# Mutating a nanobody against bacterial thioredoxin

The target is a bacterial thioredoxin, a small redox protein. The site spans loops around its exposed tryptophan and parts of nearby helices. All structures and outcomes here are computed, not measured.

Target sequence: MSANVTDVTDATFDTQVLKSDVPVLVDFWAEWCGPCKALAPHVHAVADEHAGKLKVVKLDIQTNQRSAMGNRVSSIPTLIVFKGGREVARQTGAAGGLQAIRRLVSSHV

Starting nanobody: EVQLVESGGGLVQTGDSLRLSCAASGSVTVIDVSAWFRQAPGKQRELVARVNKDGGTKYADFAKVRFTISRDTAKQTVYLQMSSLRPEDTAVYYCAVYQGLRLYWGQGTQVTVSS

Numbering is sequential along each chain, not an antibody scheme. Each design is compared with the baseline, the best design so far.

## Arg50Asn and Tyr98Asn

Introduced into this binder, Arg50Asn and Tyr98Asn are a large predicted setback. Arg50 in CDR2 forms a salt bridge with target Glu31 and rests against Trp32. Tyr98 in CDR3 contacts target Trp32 and Ile76 and hydrogen-bonds to the Ile76 backbone. Asparagine supplies neither charge nor ring, and no reliable pose emerges.

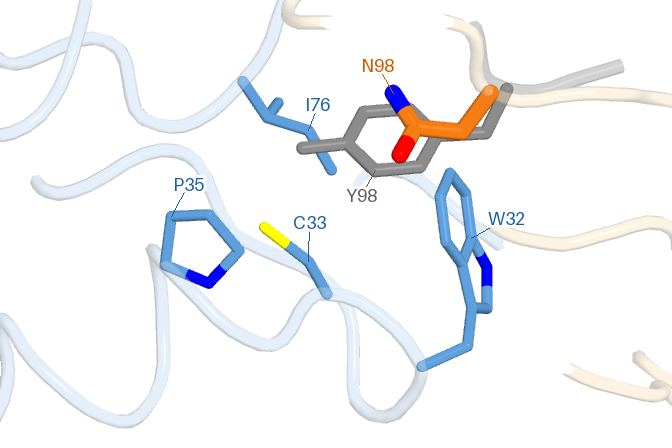
Tyr98Asn, with the old side chain gray, the new one orange, and target Trp32, Cys33, Pro35 and Ile76 blue. Only one of the repeated predictions is pictured each time, with dashes for its possible hydrogen bonds; the text goes by what most predictions agree on, which may be fewer bonds.

## Val33Tyr and Arg50Met

If Val33Tyr and Arg50Met are made, binding is likely to be poorer. Val33 in CDR1 touches target Trp32. Tyrosine adds bulk there, while methionine cannot form a salt bridge with target Glu31. The pose is uncertain, and either could be responsible.

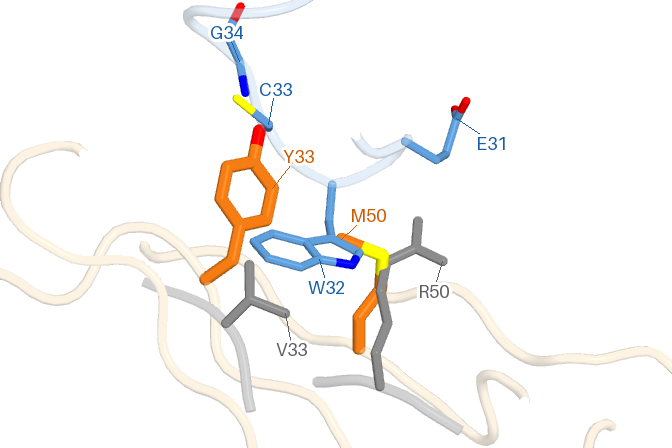
Val33Tyr and Arg50Met near target Glu31 and Trp32.

## Leu101Glu

Looking at Leu101Glu, the predicted binding verdict is neutral. This CDR3 residue loses its contact with target Pro35 but keeps its backbone hydrogen bond to Ile76. That bond needs no particular side chain, which may explain the tolerance. The baseline stays.

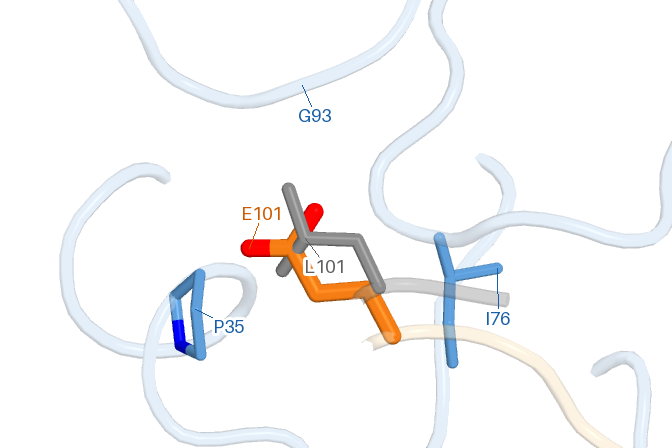
Leu101Glu near target Pro35, Ile76 and Gly93.

## Val33Glu and Leu103Met

The way I see it, Val33Glu with Leu103Met is a predicted loss for binding. Leu103 in CDR3 lies against target Trp32 and Ile61 and pairs its backbone with Ser74. Methionine reshapes that hydrophobic contact, while Glu33 brings charge toward the same tryptophan. The model cannot place the variant confidently.

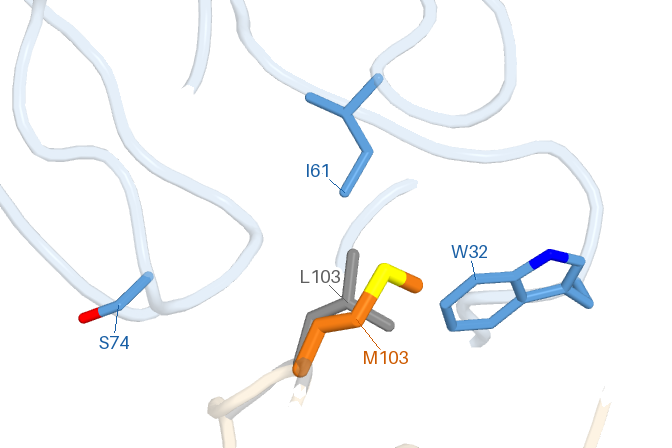
Leu103Met overlaid on the earlier pose, with target Trp32, Ile61 and Ser74.

## Tyr98Ile and Leu103Ser

Together, Tyr98Ile and Leu103Ser are a large predicted setback, leaving no dependable pose. Isoleucine lacks the tyrosine's ring and hydroxyl, and serine is small and polar. Both probably reduce the covering of target Trp32.

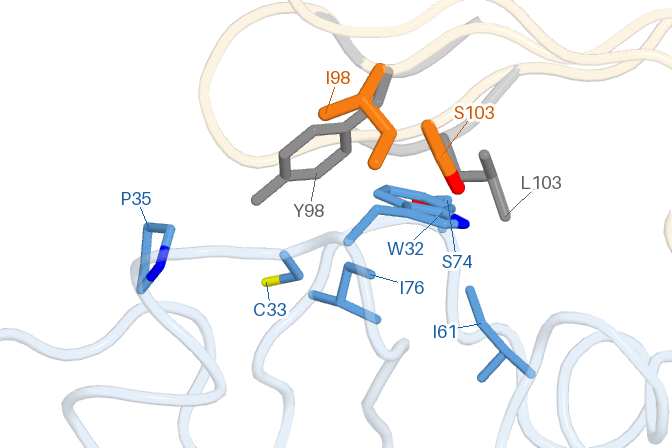
Tyr98Ile and Leu103Ser overlaid on the earlier pose, near target Trp32, Ile61 and Ile76.

## Tyr98Leu and Arg102Glu

With Tyr98Leu and Arg102Glu, binding is likely to be poorer. Leucine has no side-chain donor for the target Ile76 backbone. Arg102 in CDR3 only grazes target Ser74 and Ser75, so I suspect position 98, but the pose is unreliable and the charge reversal could contribute.

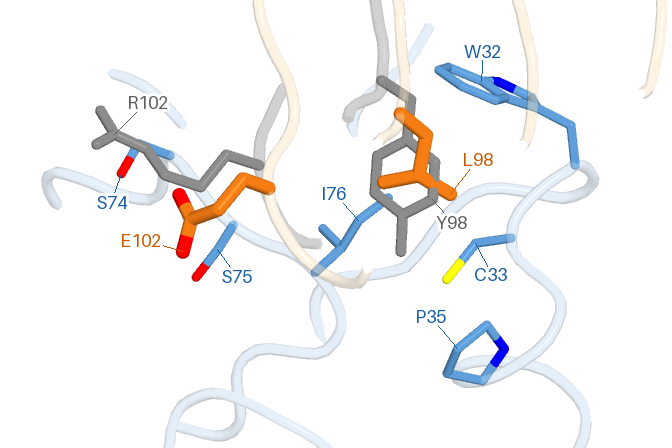
Tyr98Leu and Arg102Glu near target Trp32, Ser74, Ser75 and Ile76.

## Arg50Phe and Leu101Glu

For Arg50Phe with Leu101Glu, the predicted verdict is strongly favorable. Phe50 gives up the salt bridge and lies against target Glu31 and Trp32. Glu101 keeps both the target Pro35 contact and the backbone bond to Ile76. The framework also gains contacts along a target helix: binder Phe37 with Gln65, Gln44 with Arg66, and Arg45 with Met69.

Leu101Glu alone is neutral, which points to Phe50 or the combination, perhaps through this broader fit. Both mutations enter the baseline.

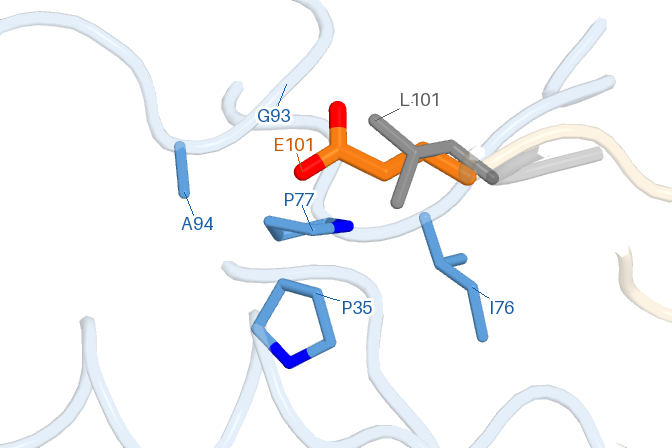
Leu101Glu near target Pro35, Ile76, Pro77, Gly93 and Ala94.

## Phe50Tyr and Tyr98Asn

I read Phe50Tyr with Tyr98Asn as a large predicted loss. Position 50 gains only a hydroxyl, whereas position 98 loses the ring that now touches target Trp32, Cys33 and Ile76. The latter seems the likelier cause, though there is no trustworthy pose to check.

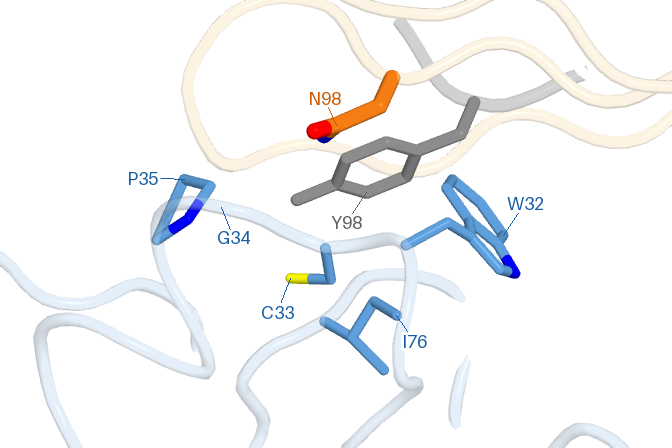
Tyr98Asn near target Trp32, Cys33, Pro35 and Ile76.

## Glu101His and Leu103Gln

Introduced into the baseline, Glu101His and Leu103Gln are a major predicted setback. Histidine puts a ring at the target Pro35 contact. Glutamine brings a polar amide where leucine meets target Trp32, Ile61, Ser74 and Ile76, plausibly a poor match for this largely hydrophobic patch. The pose is unresolved.

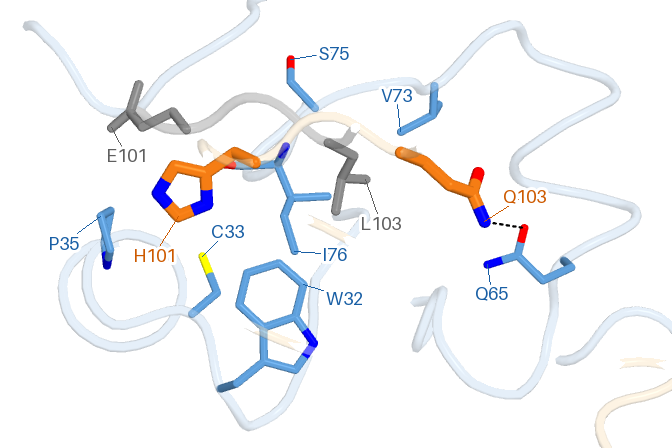
Glu101His and Leu103Gln near target Trp32, Pro35 and Ile76.

## Tyr98Lys and Leu103Pro

If Tyr98Lys and Leu103Pro are made, binding is likely to be much poorer. Lysine swaps the ring beside target Trp32 for a charged chain. Proline lacks a backbone NH and could disrupt pairing with target Ser74. No convincing pose remains.

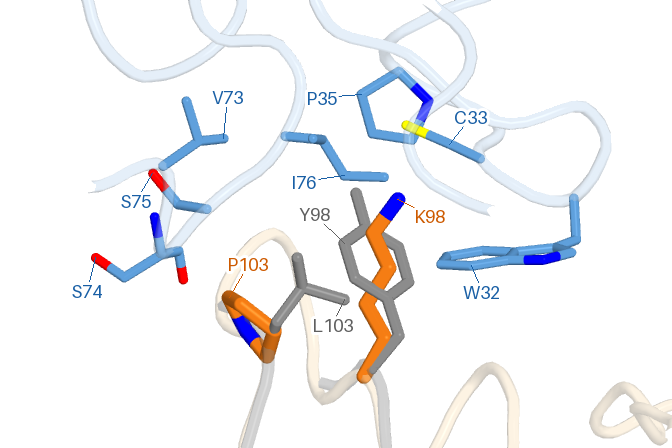
Tyr98Lys and Leu103Pro overlaid on the earlier pose, near target Trp32, Ser74 and Ile76.

## Val33Met

Looking at Val33Met, the predicted verdict is favorable. Both residues contact target Trp32, so the gain involves no new partner. A longer, flexible, uncharged side chain may simply fit the indole ring more closely. Met33 joins the baseline.

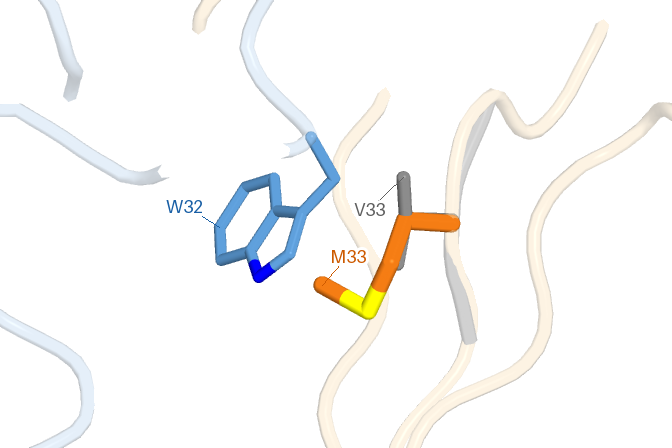
Val33Met beside target Trp32.

## Tyr98Phe and Leu103Ile

To my eye, Tyr98Phe with Leu103Ile is a large predicted loss. Phe98 still touches target Trp32 but loses Cys33 and Ile76, including the hydrogen bond. Ile103 keeps its backbone bond to target Ser74 but trades Trp32 for contact with Ser74 and Ser75. Binder Phe50 also loses target Glu31. Both the hydroxyl and leucine's shape may matter, but this pair cannot separate them.

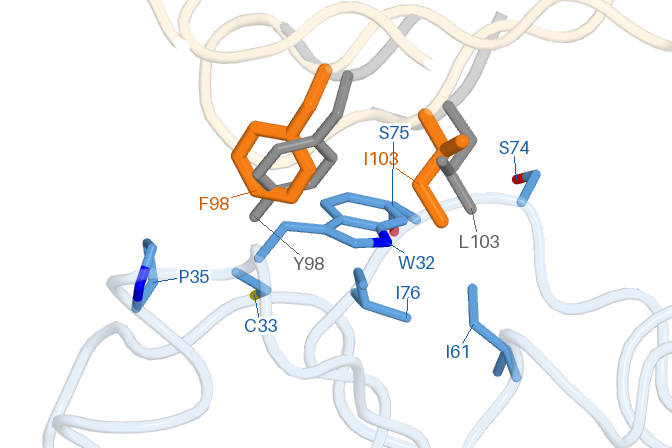
Tyr98Phe and Leu103Ile near target Trp32, Ser74, Ser75 and Ile76.

## Tyr98Met and Arg102Thr

In this binder, Tyr98Met and Arg102Thr are a severe predicted setback, with no reliable placement. Methionine removes the ring and hydroxyl facing target Trp32 and Ile76, while threonine shortens a residue that only skims target Ser74 and Ser75.

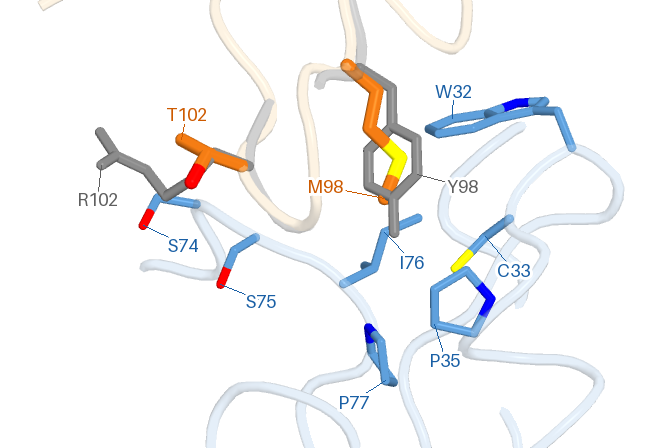
Tyr98Met and Arg102Thr near target Trp32, Ser74, Ser75 and Ile76.

## Tyr98Met

If Tyr98Met is made alone, binding is likely to be much poorer, and the pose is again uncertain. This mutation is therefore enough to account for the previous loss. Hydrophobic bulk apparently cannot replace a ring that fits against target Trp32 and Cys33 while directing a hydroxyl toward the Ile76 backbone.

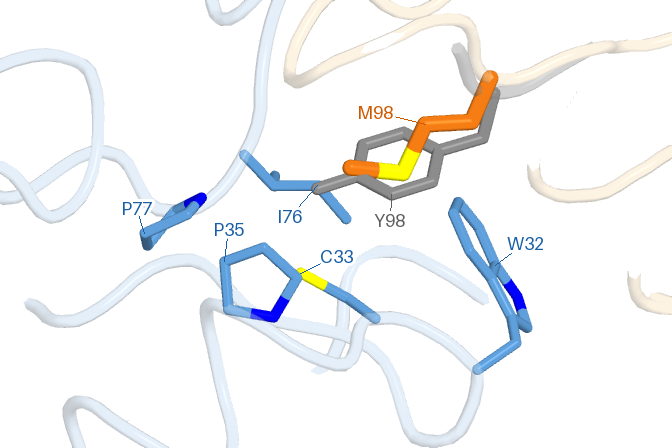
Tyr98Met near target Trp32, Cys33, Pro35 and Ile76.

## Lys58His and Tyr98Ile

For Lys58His with Tyr98Ile, the predicted verdict is strongly unfavorable. Lys58 in CDR2 forms a salt bridge with target Glu31, which a shorter, mostly neutral histidine is unlikely to keep. With the tyrosine also gone and no dependable pose, the cost of changing Lys58 is unknown.

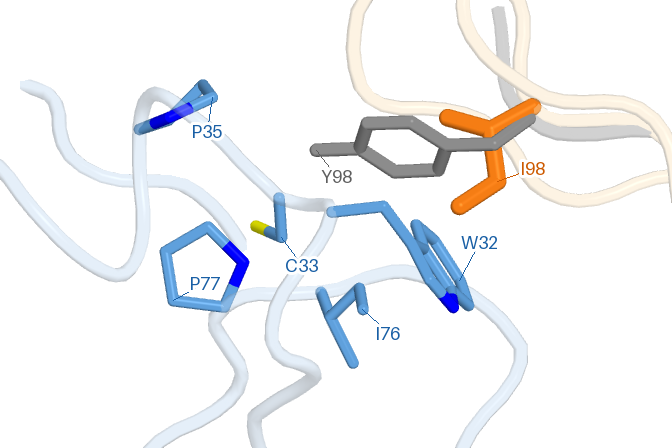
Tyr98Ile overlaid on the earlier pose, near target Trp32, Cys33 and Ile76.

## Phe50Arg and Arg102Ser

As I see it, Phe50Arg with Arg102Ser is a predicted gain. Phe50 lies against target Glu31, Trp32 and Gln62. The restored arginine instead hydrogen-bonds to Gln62 and forms a salt bridge with Glu31, while binder Lys58 loses its own. Ser102, like Arg102, only brushes target Ser74 and Ser75, and binder Leu103 regains target Ile61.

Arginine's polar contacts may suit a baseline that now carries Met33 and Glu101, but the serine could share the credit. Both mutations are kept.

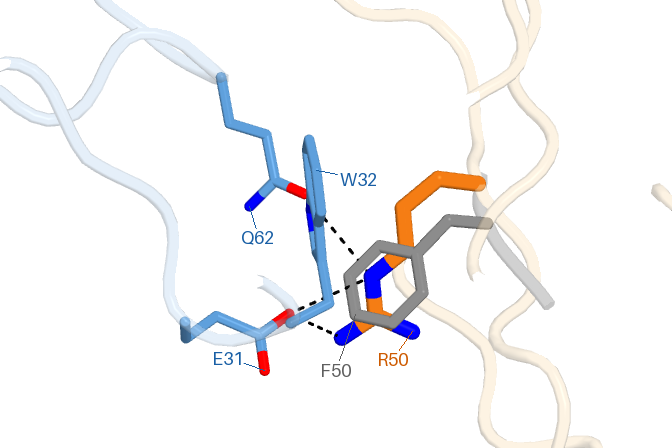
Phe50Arg near target Glu31, Trp32 and Gln62.

## Met33Leu and Arg50Ser

Introduced together, Met33Leu and Arg50Ser are a large predicted setback, and the pose shifts. Leu33 touches target Gln62 and Gln65 as well as Trp32. Ser50 hydrogen-bonds to target Gln65 in place of Glu31 and Gln62. Binder Asp32, Phe37 and Leu47 find new partners, but Tyr98 loses target Cys33 and its hydrogen bond to Ile76. The new contacts apparently do not make up for those lost.

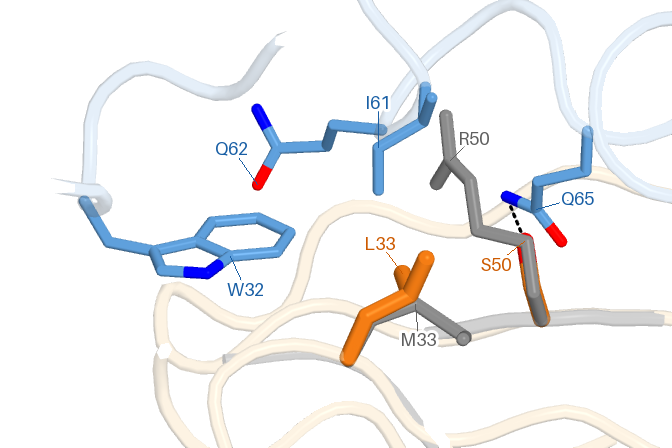
Met33Leu and Arg50Ser, with the old binder laid onto the new pose, near target Trp32, Gln62 and Gln65.

## Arg50Gly

If Arg50Gly is made, binding is likely to be far poorer. Glycine removes the side chain that links target Glu31 and Gln62, and no credible pose is found. Since phenylalanine also serves here, the cost probably reflects lost bulk as well as lost charge.

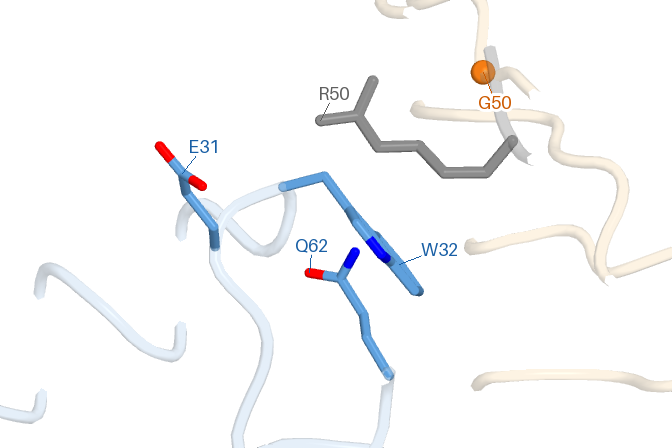
Arg50Gly near target Glu31, Trp32 and Gln62.

## The resulting design

The best design comes from Phe50Arg with Arg102Ser and differs from the start by Val33Met, Leu101Glu and Arg102Ser. It has a confidently modelled interface and is predicted to bind far better than the starting nanobody.

Final sequence: EVQLVESGGGLVQTGDSLRLSCAASGSVTVIDMSAWFRQAPGKQRELVARVNKDGGTKYADFAKVRFTISRDTAKQTVYLQMSSLRPEDTAVYYCAVYQGESLYWGQGTQVTVSS

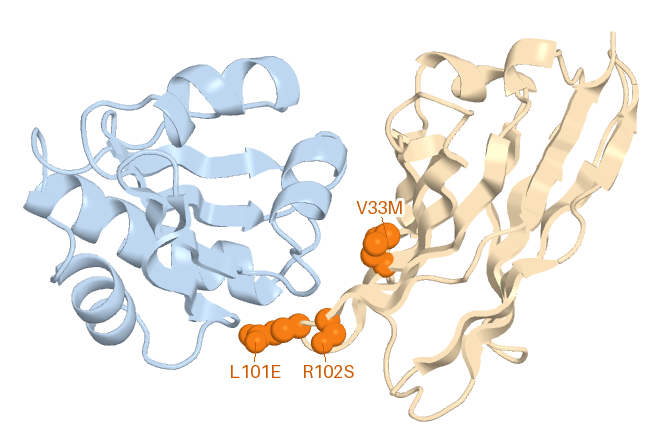
The whole final complex, with the target pale blue, the binder pale orange, and side chains that differ from the start as orange spheres.

## What this target wants

The predictions favor surrounding target Trp32 with binder Met33, Tyr98 and Leu103. Tyr98 offers both a ring and a hydrogen bond to the target Ile76 backbone, and every design replacing it fares worse. So does every design replacing Leu103, although that position is never changed alone.

At binder position 50, they favor a large side chain facing target Glu31: phenylalanine for packing or, in the final context, arginine for a salt bridge and a hydrogen bond to Gln62. Positions 101 and 103 pair their backbones with target Ile76 and Ser74. Position 101 accepts leucine or glutamate, and the peripheral 102 accepts serine. Framework residues Phe37, Gln44, Arg45, Leu47 and Trp105 extend the interface over target Gln62, Gln65, Arg66 and Met69.

The predictions argue against replacing Tyr98 or putting a small residue at 50. More tentatively, they disfavor charge or aromatic bulk at 33, and polar residues or proline at 103.